The target is a 5'-3' exonuclease from Clostridia.

Target sequence: MPKLLIIDGSSMLSTSYYGNLPKSILFAKTEEEKEKHYGQILHTSDGKYTNAMFTMLRTLLGIYKKVKAEYVAFVFDKTRDTFRRTELGADFYKANRKETAKPLKEQFIQMEEFLQEIGCAVFMSDDYEADDYAASLVEKFEGPDLQTYVLTKDHDYFQVVSEYTRMWRVVNKDKLEQLKETYGLFGNDVYESLPANVFEYTPEIVYAEEGVYPQQIPVLLAITGDPGDGIPGCKGVSSAAASLVDEYKSLDEIYAAIDDCEGVAKKEKELNGFWKEYLGIGRSPLKALKTNREMVYLSEKLATMKRDIDISCGIEDLKLCVDIDKLKEELGRYEMSSLIKEVENL

Starting minibinder sequence: SRRSEFFAYLGSDEETRQAQRVAEAYLARASEETRDAFDEFARRAMAGISEEELLARAEALADRMQADINAKNAPILLRKLSRKVLRRRERERQ

Co-folded model of the target and the binder:
Amino acid sequence: MPKLLIIDGSSMLSTSYYGNLPKSILFAKTEEEKEKHYGQILHTSDGKYTNAMFTMLRTLLGIYKKVKAEYVAFVFDKTRDTFRRTELGADFYKANRKETAKPLKEQFIQMEEFLQEIGCAVFMSDDYEADDYAASLVEKFEGPDLQTYVLTKDHDYFQVVSEYTRMWRVVNKDKLEQLKETYGLFGNDVYESLPANVFEYTPEIVYAEEGVYPQQIPVLLAITGDPGDGIPGCKGVSSAAASLVDEYKSLDEIYAAIDDCEGVAKKEKELNGFWKEYLGIGRSPLKALKTNREMVYLSEKLATMKRDIDISCGIEDLKLCVDIDKLKEELGRYEMSSLIKEVENL
Amino acid sequence: SRRSEFFAYLGSDEETRQAQRVAEAYLARASEETRDAFDEFARRAMAGISEEELLARAEALADRMQADINAKNAPILLRKLSRKVLRRRERERQ
Repeated sequence: MPKLLIIDGSSMLSTSYYGNLPKSILFAKTEEEKEKHYGQILHTSDGKYTNAMFTMLRTLLGIYKKVKAEYVAFVFDKTRDTFRRTELGADFYKANRKETAKPLKEQFIQMEEFLQEIGCAVFMSDDYEADDYAASLVEKFEGPDLQTYVLTKDHDYFQVVSEYTRMWRVVNKDKLEQLKETYGLFGNDVYESLPANVFEYTPEIVYAEEGVYPQQIPVLLAITGDPGDGIPGCKGVSSAAASLVDEYKSLDEIYAAIDDCEGVAKKEKELNGFWKEYLGIGRSPLKALKTNREMVYLSEKLATMKRDIDISCGIEDLKLCVDIDKLKEELGRYEMSSLIKEVENL
Repeated sequence: SRRSEFFAYLGSDEETRQAQRVAEAYLARASEETRDAFDEFARRAMAGISEEELLARAEALADRMQADINAKNAPILLRKLSRKVLRRRERERQ
């Protein structure tokens, strides 16, 4: 069965940068102190930073050797001013994020150029995030005749997981062992065949982890929020969210149940009783859900990845056709001789 | 099998099929005792035990699954299965 590997390049590159950063920069308290030590970052003889690129490419070569995916697409973030800010008006969305460090910004540009030079398909724009492109690629190409994987280091792609699409999370050895123990996967044929440091999320593992199916993850986040992305959710509601979402499946159904009470104290007591007895919700979220209704719906829109971006190419345009000599040339341009040796073993 | 019979009893919709896949994934890593407990829950649920007994048995089974295989969301699953049993009974009365 042919395989499509969708690679979240933003997640991979950012995590690779911080995972291979000198301690003098990692522990610095000010931006000025960090900048004094930038010369300690792995770089070429002509001063191009390479610590993130090298780590990411090493990981990807290891995955390619194991998987040999026929089709590959890279997705990247380009700007924070996507439709979520420009059309939905959510200025608070991802507002907590620090400005990208200069050596990492340069490596985003370098990696985009590198991937294009070797002939990989790359998706990004001013309007959409990397995960929106990943979800749109999944929507267009997933099916019974194509095994699809979304590869990431720290992004949560649970909502795109399906019968035909898996999330591959790159984790360190200790975390991988923890996950395999948690889900009883030691000795499992699929998990024994995965690339090194990769864990696979299936719909069943998503449910075990989150208490809802993949397609209800946006509804879950609409209520719990996502502080890392500045998605507010329903203030004061956390532990009840999965039980509500797994029962009702949508915000419309949750709020229909609330609206059927018509503000009548007896009906609200009955609804709270149902939630407690049948859904295990000890502390009622009713008042909070009523108060935060508009923000909950906005949070769902913010949490929902786009599945309808016009992907103008066909599957054959994603075919991985890297010229080995060109790949070695580009690796040589960044002085990555150890990776050139690894490419020779492909 | 008992499990296939139970999920067919609950319904033929896609959400019921998803619930079966989740249950099977949990039970694949469970002890024989836990798998037997699930089959007993299914048998009693189909036999028409009281609502109070159904909910109590679902809670006990969820506790067993959490202890056996650290299934932190087993209570959500088992409460959902109980509600599906009750909804099936309501449809039969109409």

The structures and binding effects described here all come from computation, not measurement.

## Step 1: L77R and R83K

With L77R and R83K, the design is a far poorer predicted binder than the start, which remains the incumbent, or best design so far.

Both positions lie in the binder's helix 5. L77 only grazes the target's Y207, but R83 forms a salt bridge with target E247, rests against Y278 and L279, and hydrogen-bonds to the Y278 backbone. Lysine keeps the charge but may lack the reach to do all this. The variant has no reliable modelled pose, however, and either substitution could be responsible.

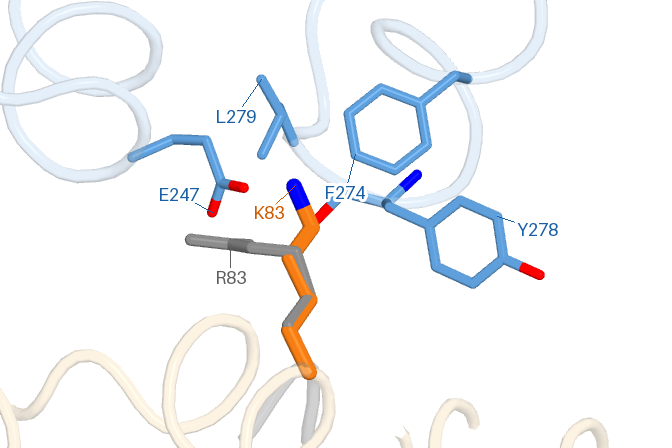
R83K overlaid on the incumbent's pose, with the old side chain in gray, the new one in orange and target E247, F274, Y278 and L279 in blue. Throughout, dashed lines are the polar contacts of just the one model drawn; a bond that most other predictions lack is treated as absent in the text.

## Step 2: A25T and R79K

Pairing A25T with R79K scores far below the incumbent.

The binder's A25, in helix 2, sits against target E204, while R79, in helix 5, lies along target L279 and G280. Threonine's branched side chain is less at home in a helix, and lysine lacks arginine's flat tip for packing. Either might matter, but the new complex is too uncertain to tell.

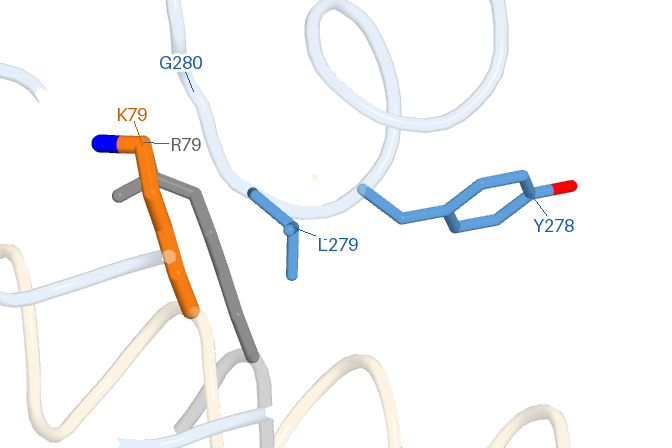
R79K beside target Y278, L279 and G280.

## Step 3: E51D and K80R

E51D and K80R leave predicted affinity about the same, so the incumbent stays.

In binder helix 4, the shorter D51 gives up a hydrogen bond to target Y278 but also escapes the like charge of E277. In helix 5, R80 keeps the salt bridge to target D246 and stays near the positive K249, while losing hydrogen bonds to Y207 and Y213. Other binder residues shift their contacts with those tyrosines, and the gains and losses may simply cancel.

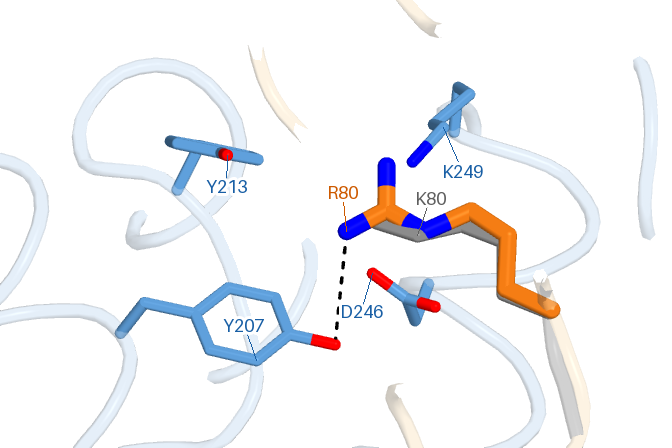
K80R among target Y207, Y213, D246 and K249.

## Step 4: A19I and K72H

Together, A19I and K72H are predicted to destabilize the complex severely, and neither is kept.

The binder's A19, in helix 2, makes a backbone hydrogen bond with target Y213, and its loop residue K72 bonds to the backbone of target E209. Isoleucine may crowd the first site, or histidine may fall short of the second. There is no dependable pose to settle the question.

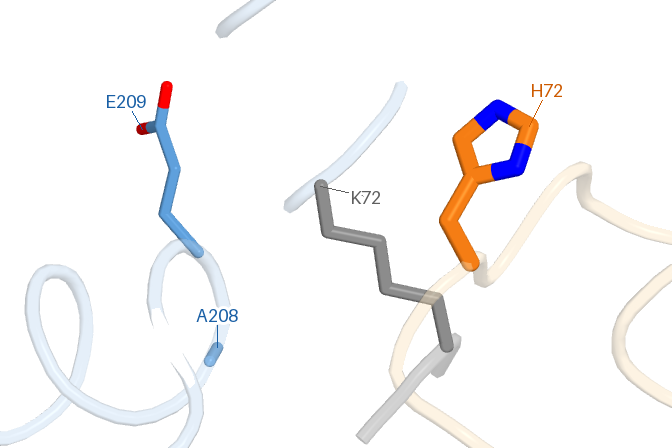
K72H next to target A208 and E209.

## Step 5: R29K and R83I

With R29K and R83I, predicted affinity decreases sharply, and the incumbent holds.

R29, in binder helix 2, normally touches target Y183 and hydrogen-bonds to the T182 backbone. The variant cannot be placed with confidence, but isoleucine at binder position 83 has no way to form the salt bridge to target E247. Both replacements of R83 have accompanied large drops, which suggests that it matters, although neither was tested alone.

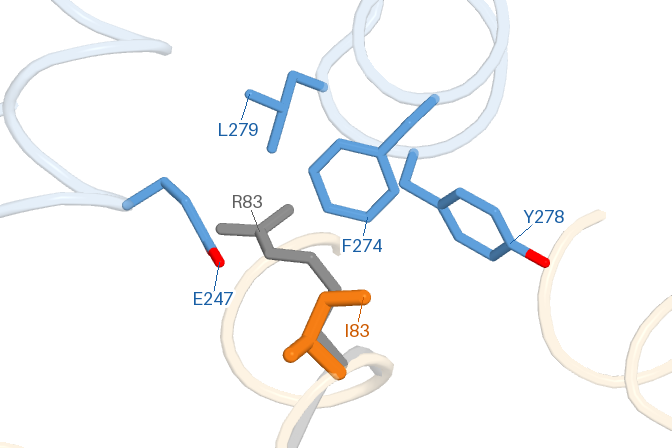
R83I overlaid on the incumbent's pose, near target E247, F274, Y278 and L279.

## Step 6: V22L and K80M

The combination of V22L and K80M is expected to hurt binding badly and is dropped.

The binder's V22, in helix 2, nestles against target E204 and Y207, where leucine may be too large. Methionine at position 80 would put a long, nonpolar chain between the target's charged D246 and K249, without lysine's salt bridge. Both explanations are inferences from the incumbent, since the variant's placement is unreliable.

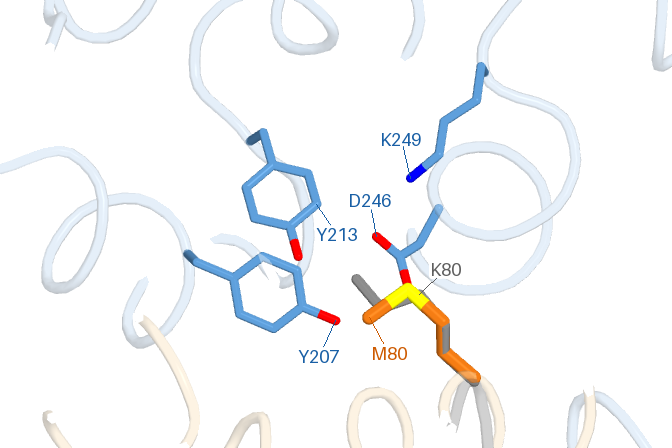
K80M overlaid on the incumbent's pose, among target Y207, Y213, D246 and K249.

## Step 7: R79W and L86Y

The variant carrying R79W and L86Y scores far below the incumbent.

These helix 5 positions cover a short stretch of the target, with R79 against L279 and G280 and L86 against Y278. Rigid aromatic rings may not fit where the more pliable chains do, though no trustworthy model of the variant confirms a clash.

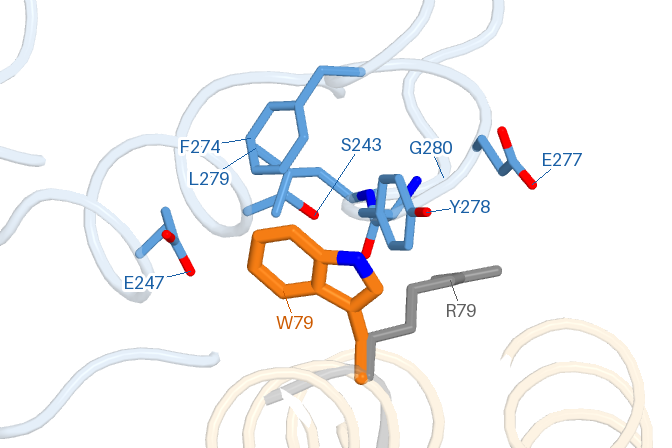
R79W overlaid on the incumbent's pose, with target residues including Y278, L279 and G280.

## Step 8: V22K and A25N

V22K and A25N make a much poorer predicted binder, leaving the starting design in place.

The original side chains form a small nonpolar patch on helix 2 against target E204, with V22 also meeting Y207. Lysine might seem a natural partner for that glutamate, yet no convincing pose emerges. Snug packing may count for more here than added charge or polarity.

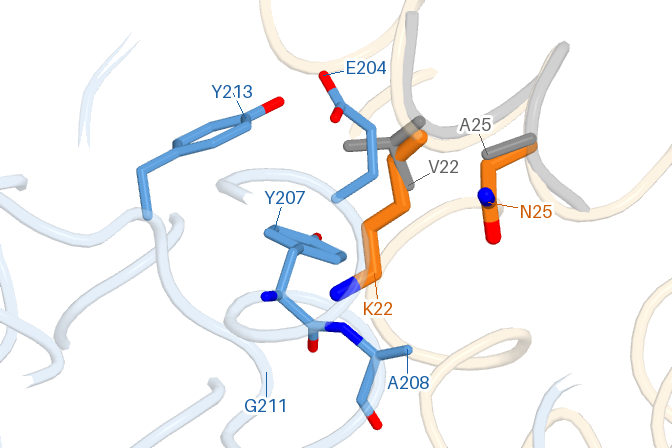
V22K and A25N overlaid on the incumbent's pose, facing target E204, Y207, A208, G211 and Y213.

## Step 9: E51V and I76Q

With E51V and I76Q, predicted affinity increases, and this variant becomes the incumbent.

V51 loses the hydrogen bond to target Y278 and only brushes that residue, but it removes a negative charge near target E277. In helix 5, I76 rested on target A242 and D246. Q76 still meets A242 and adds hydrogen bonds to Y207, S243, D246 and the G211 backbone, while binder K80 loses its bond to Y207. Less repulsion, the new polar contacts or both could explain the gain.

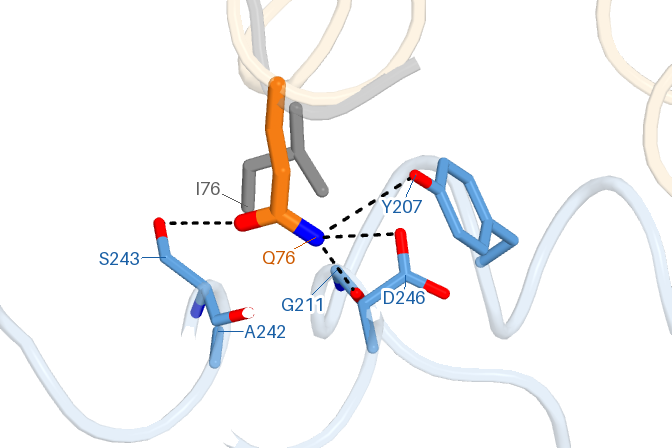
I76Q among target Y207, G211, A242, S243 and D246.

## Step 10: R57A and K80S

Adding R57A and K80S gives a better predicted binder, and both are carried forward.

Position 57, in binder helix 4, has no persistent target contact before or after. S80 gives up the salt bridge to target D246 and the hydrogen bond to Y213, but also takes a positive charge away from K249. Elsewhere, binder Q18 gains a hydrogen bond to target Q215 and binder V22 reaches Y213, while Q76 loses its bond to Y207.

A small polar residue may ease repulsion without the greasy bulk of the methionine in step 6. An indirect contribution from R57A remains possible.

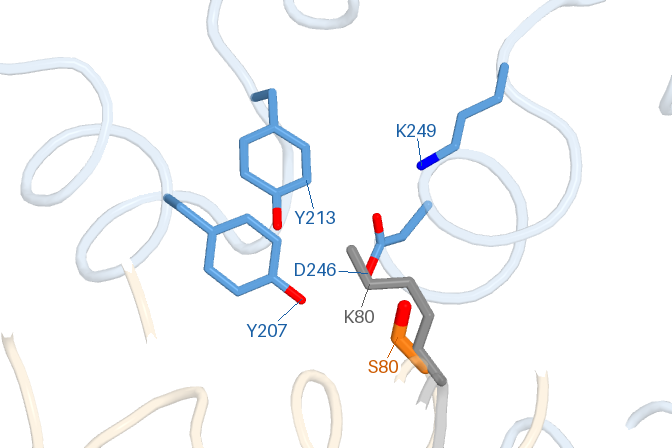
K80S beside target Y207, Y213, D246 and K249.

## Step 11: Q18F and L77V

Q18F and L77V are expected to hurt binding, so neither is retained.

In binder helix 2, F18 lies against target P203, E204 and Y213 but cannot make glutamine's hydrogen bond to Q215. Nearby, binder V22 loses contact with Y213 and A25 with E204. V77 touches target Y207 just as leucine did. The ring may gain its contacts at its neighbours' expense, although valine could also weaken helix 5.

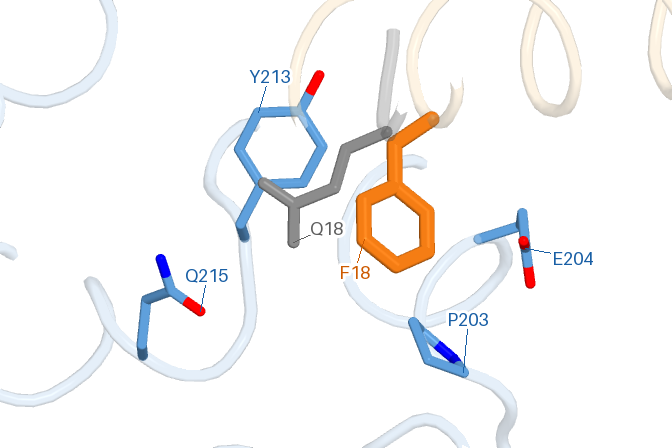
Q18F near target P203, E204, Y213 and Q215.

## Step 12: A25F and Q76I

A25F and Q76I are predicted to stabilize the complex, making this the new incumbent.

Where A25 reached only target E204, F25 also meets Y183 and I205, an aromatic and a nonpolar partner well suited to its ring. Q76I restores the starting isoleucine, trading glutamine's hydrogen bonds for packing against target A242 and D246. Binder L77 gains a backbone hydrogen bond with target Y207, and S80 bonds to D246.

The added nonpolar contact at position 25 is a plausible source of the gain. Position 76 has now changed in both directions within improving pairs, so its preference is unresolved.

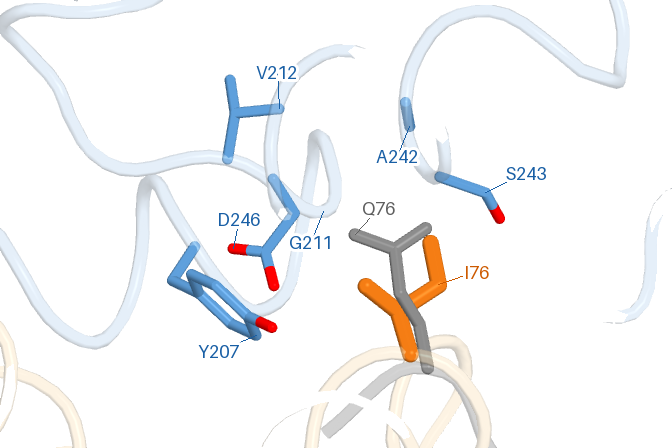
Q76I with target Y207, G211, V212, A242, S243 and D246.

## Step 13: K72F and L77Y

After K72F and L77Y, predicted affinity decreases steeply, and the incumbent is unchanged.

Phenylalanine's side chain cannot replace the hydrogen bond from binder K72 to the target's E209 backbone. Tyrosine may also be too bulky where binder L77 meets target Y207. With the variant's pose uncertain, neither cause can be singled out.

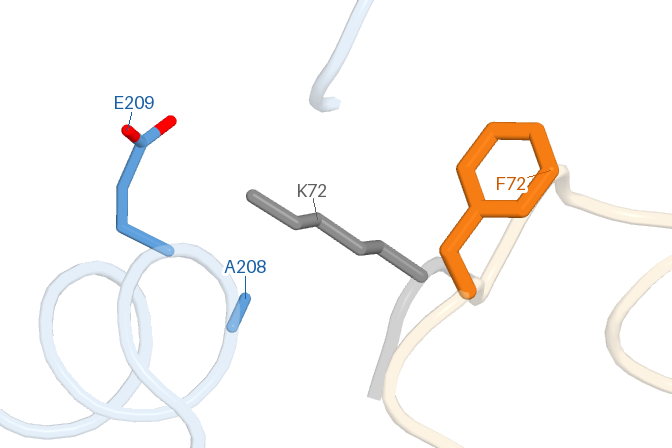
K72F overlaid on the incumbent's pose, beside target A208 and E209.

## Step 14: E15W and R29S

E15W with R29S scores far below the incumbent and is set aside.

These residues sit toward opposite ends of binder helix 2, with E15 against target K249 and R29 against target Y183. Tryptophan removes a complementary charge, and serine is probably too short to reach the tyrosine. The helix may lose its hold at either end, but no reliable pose shows this.

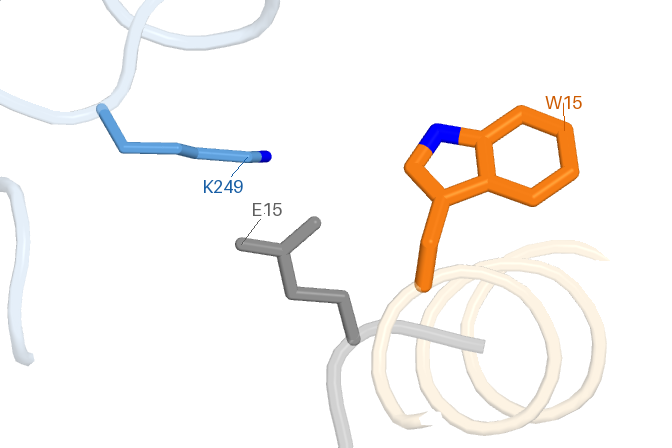
E15W overlaid on the incumbent's pose, next to target K249.

## The final design

The best design comes from step 12 and differs from the start by A25F, E51V, R57A and K80S. It is a far better predicted binder than the start, with a confidently modelled interface.

Final sequence: SRRSEFFAYLGSDEETRQAQRVAEFYLARASEETRDAFDEFARRAMAGISVEELLAAAEALADRMQADINAKNAPILLRSLSRKVLRRRERERQ

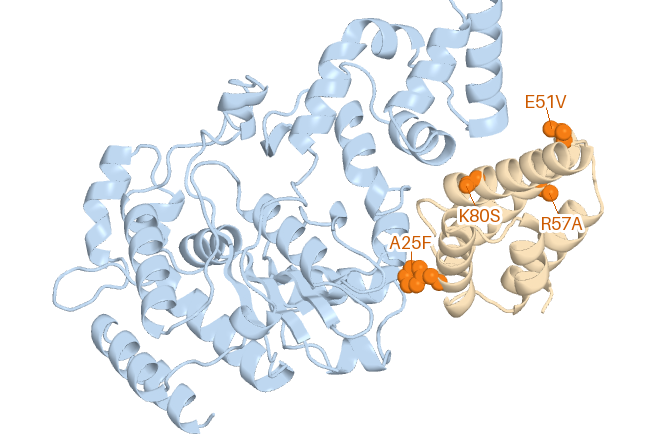
The final complex, with the target in pale blue, the binder in pale orange and the side chains that differ from the start as orange spheres.

## What this target wants

Because substitutions came in pairs, preferences at single positions are inferences. On binder helix 2, the predictions favor an aromatic ring at 25 against target Y183, E204 and I205, with compact residues at 19 and 22 near Y213. Longer polar side chains surround them: E15 meets target K249, Q18 bonds to Q215, R21 pairs with E204 and R29 lies against Y183. In the binder's loop, K72 and N73 supply hydrogen bonds to the target backbone at E209 and A208.

On helix 5, the predictions favor arginines at 83 and 87 for target E247, and at 79 for L279 and G280. Leucines at 77 and 86 suit target Y207 and Y278, a small polar residue at 80 suits D246, and position 76 accepts isoleucine or glutamine. On helix 4, an uncharged residue at 51 appears preferable near target E277.

The predictions disfavor replacing R83, R79, K72 or R29, enlarging positions 19 and 22, and putting aromatic rings at 15, 18, 77 or 86. Added bulk looks most useful where the target offers a nonpolar surface with room to receive it.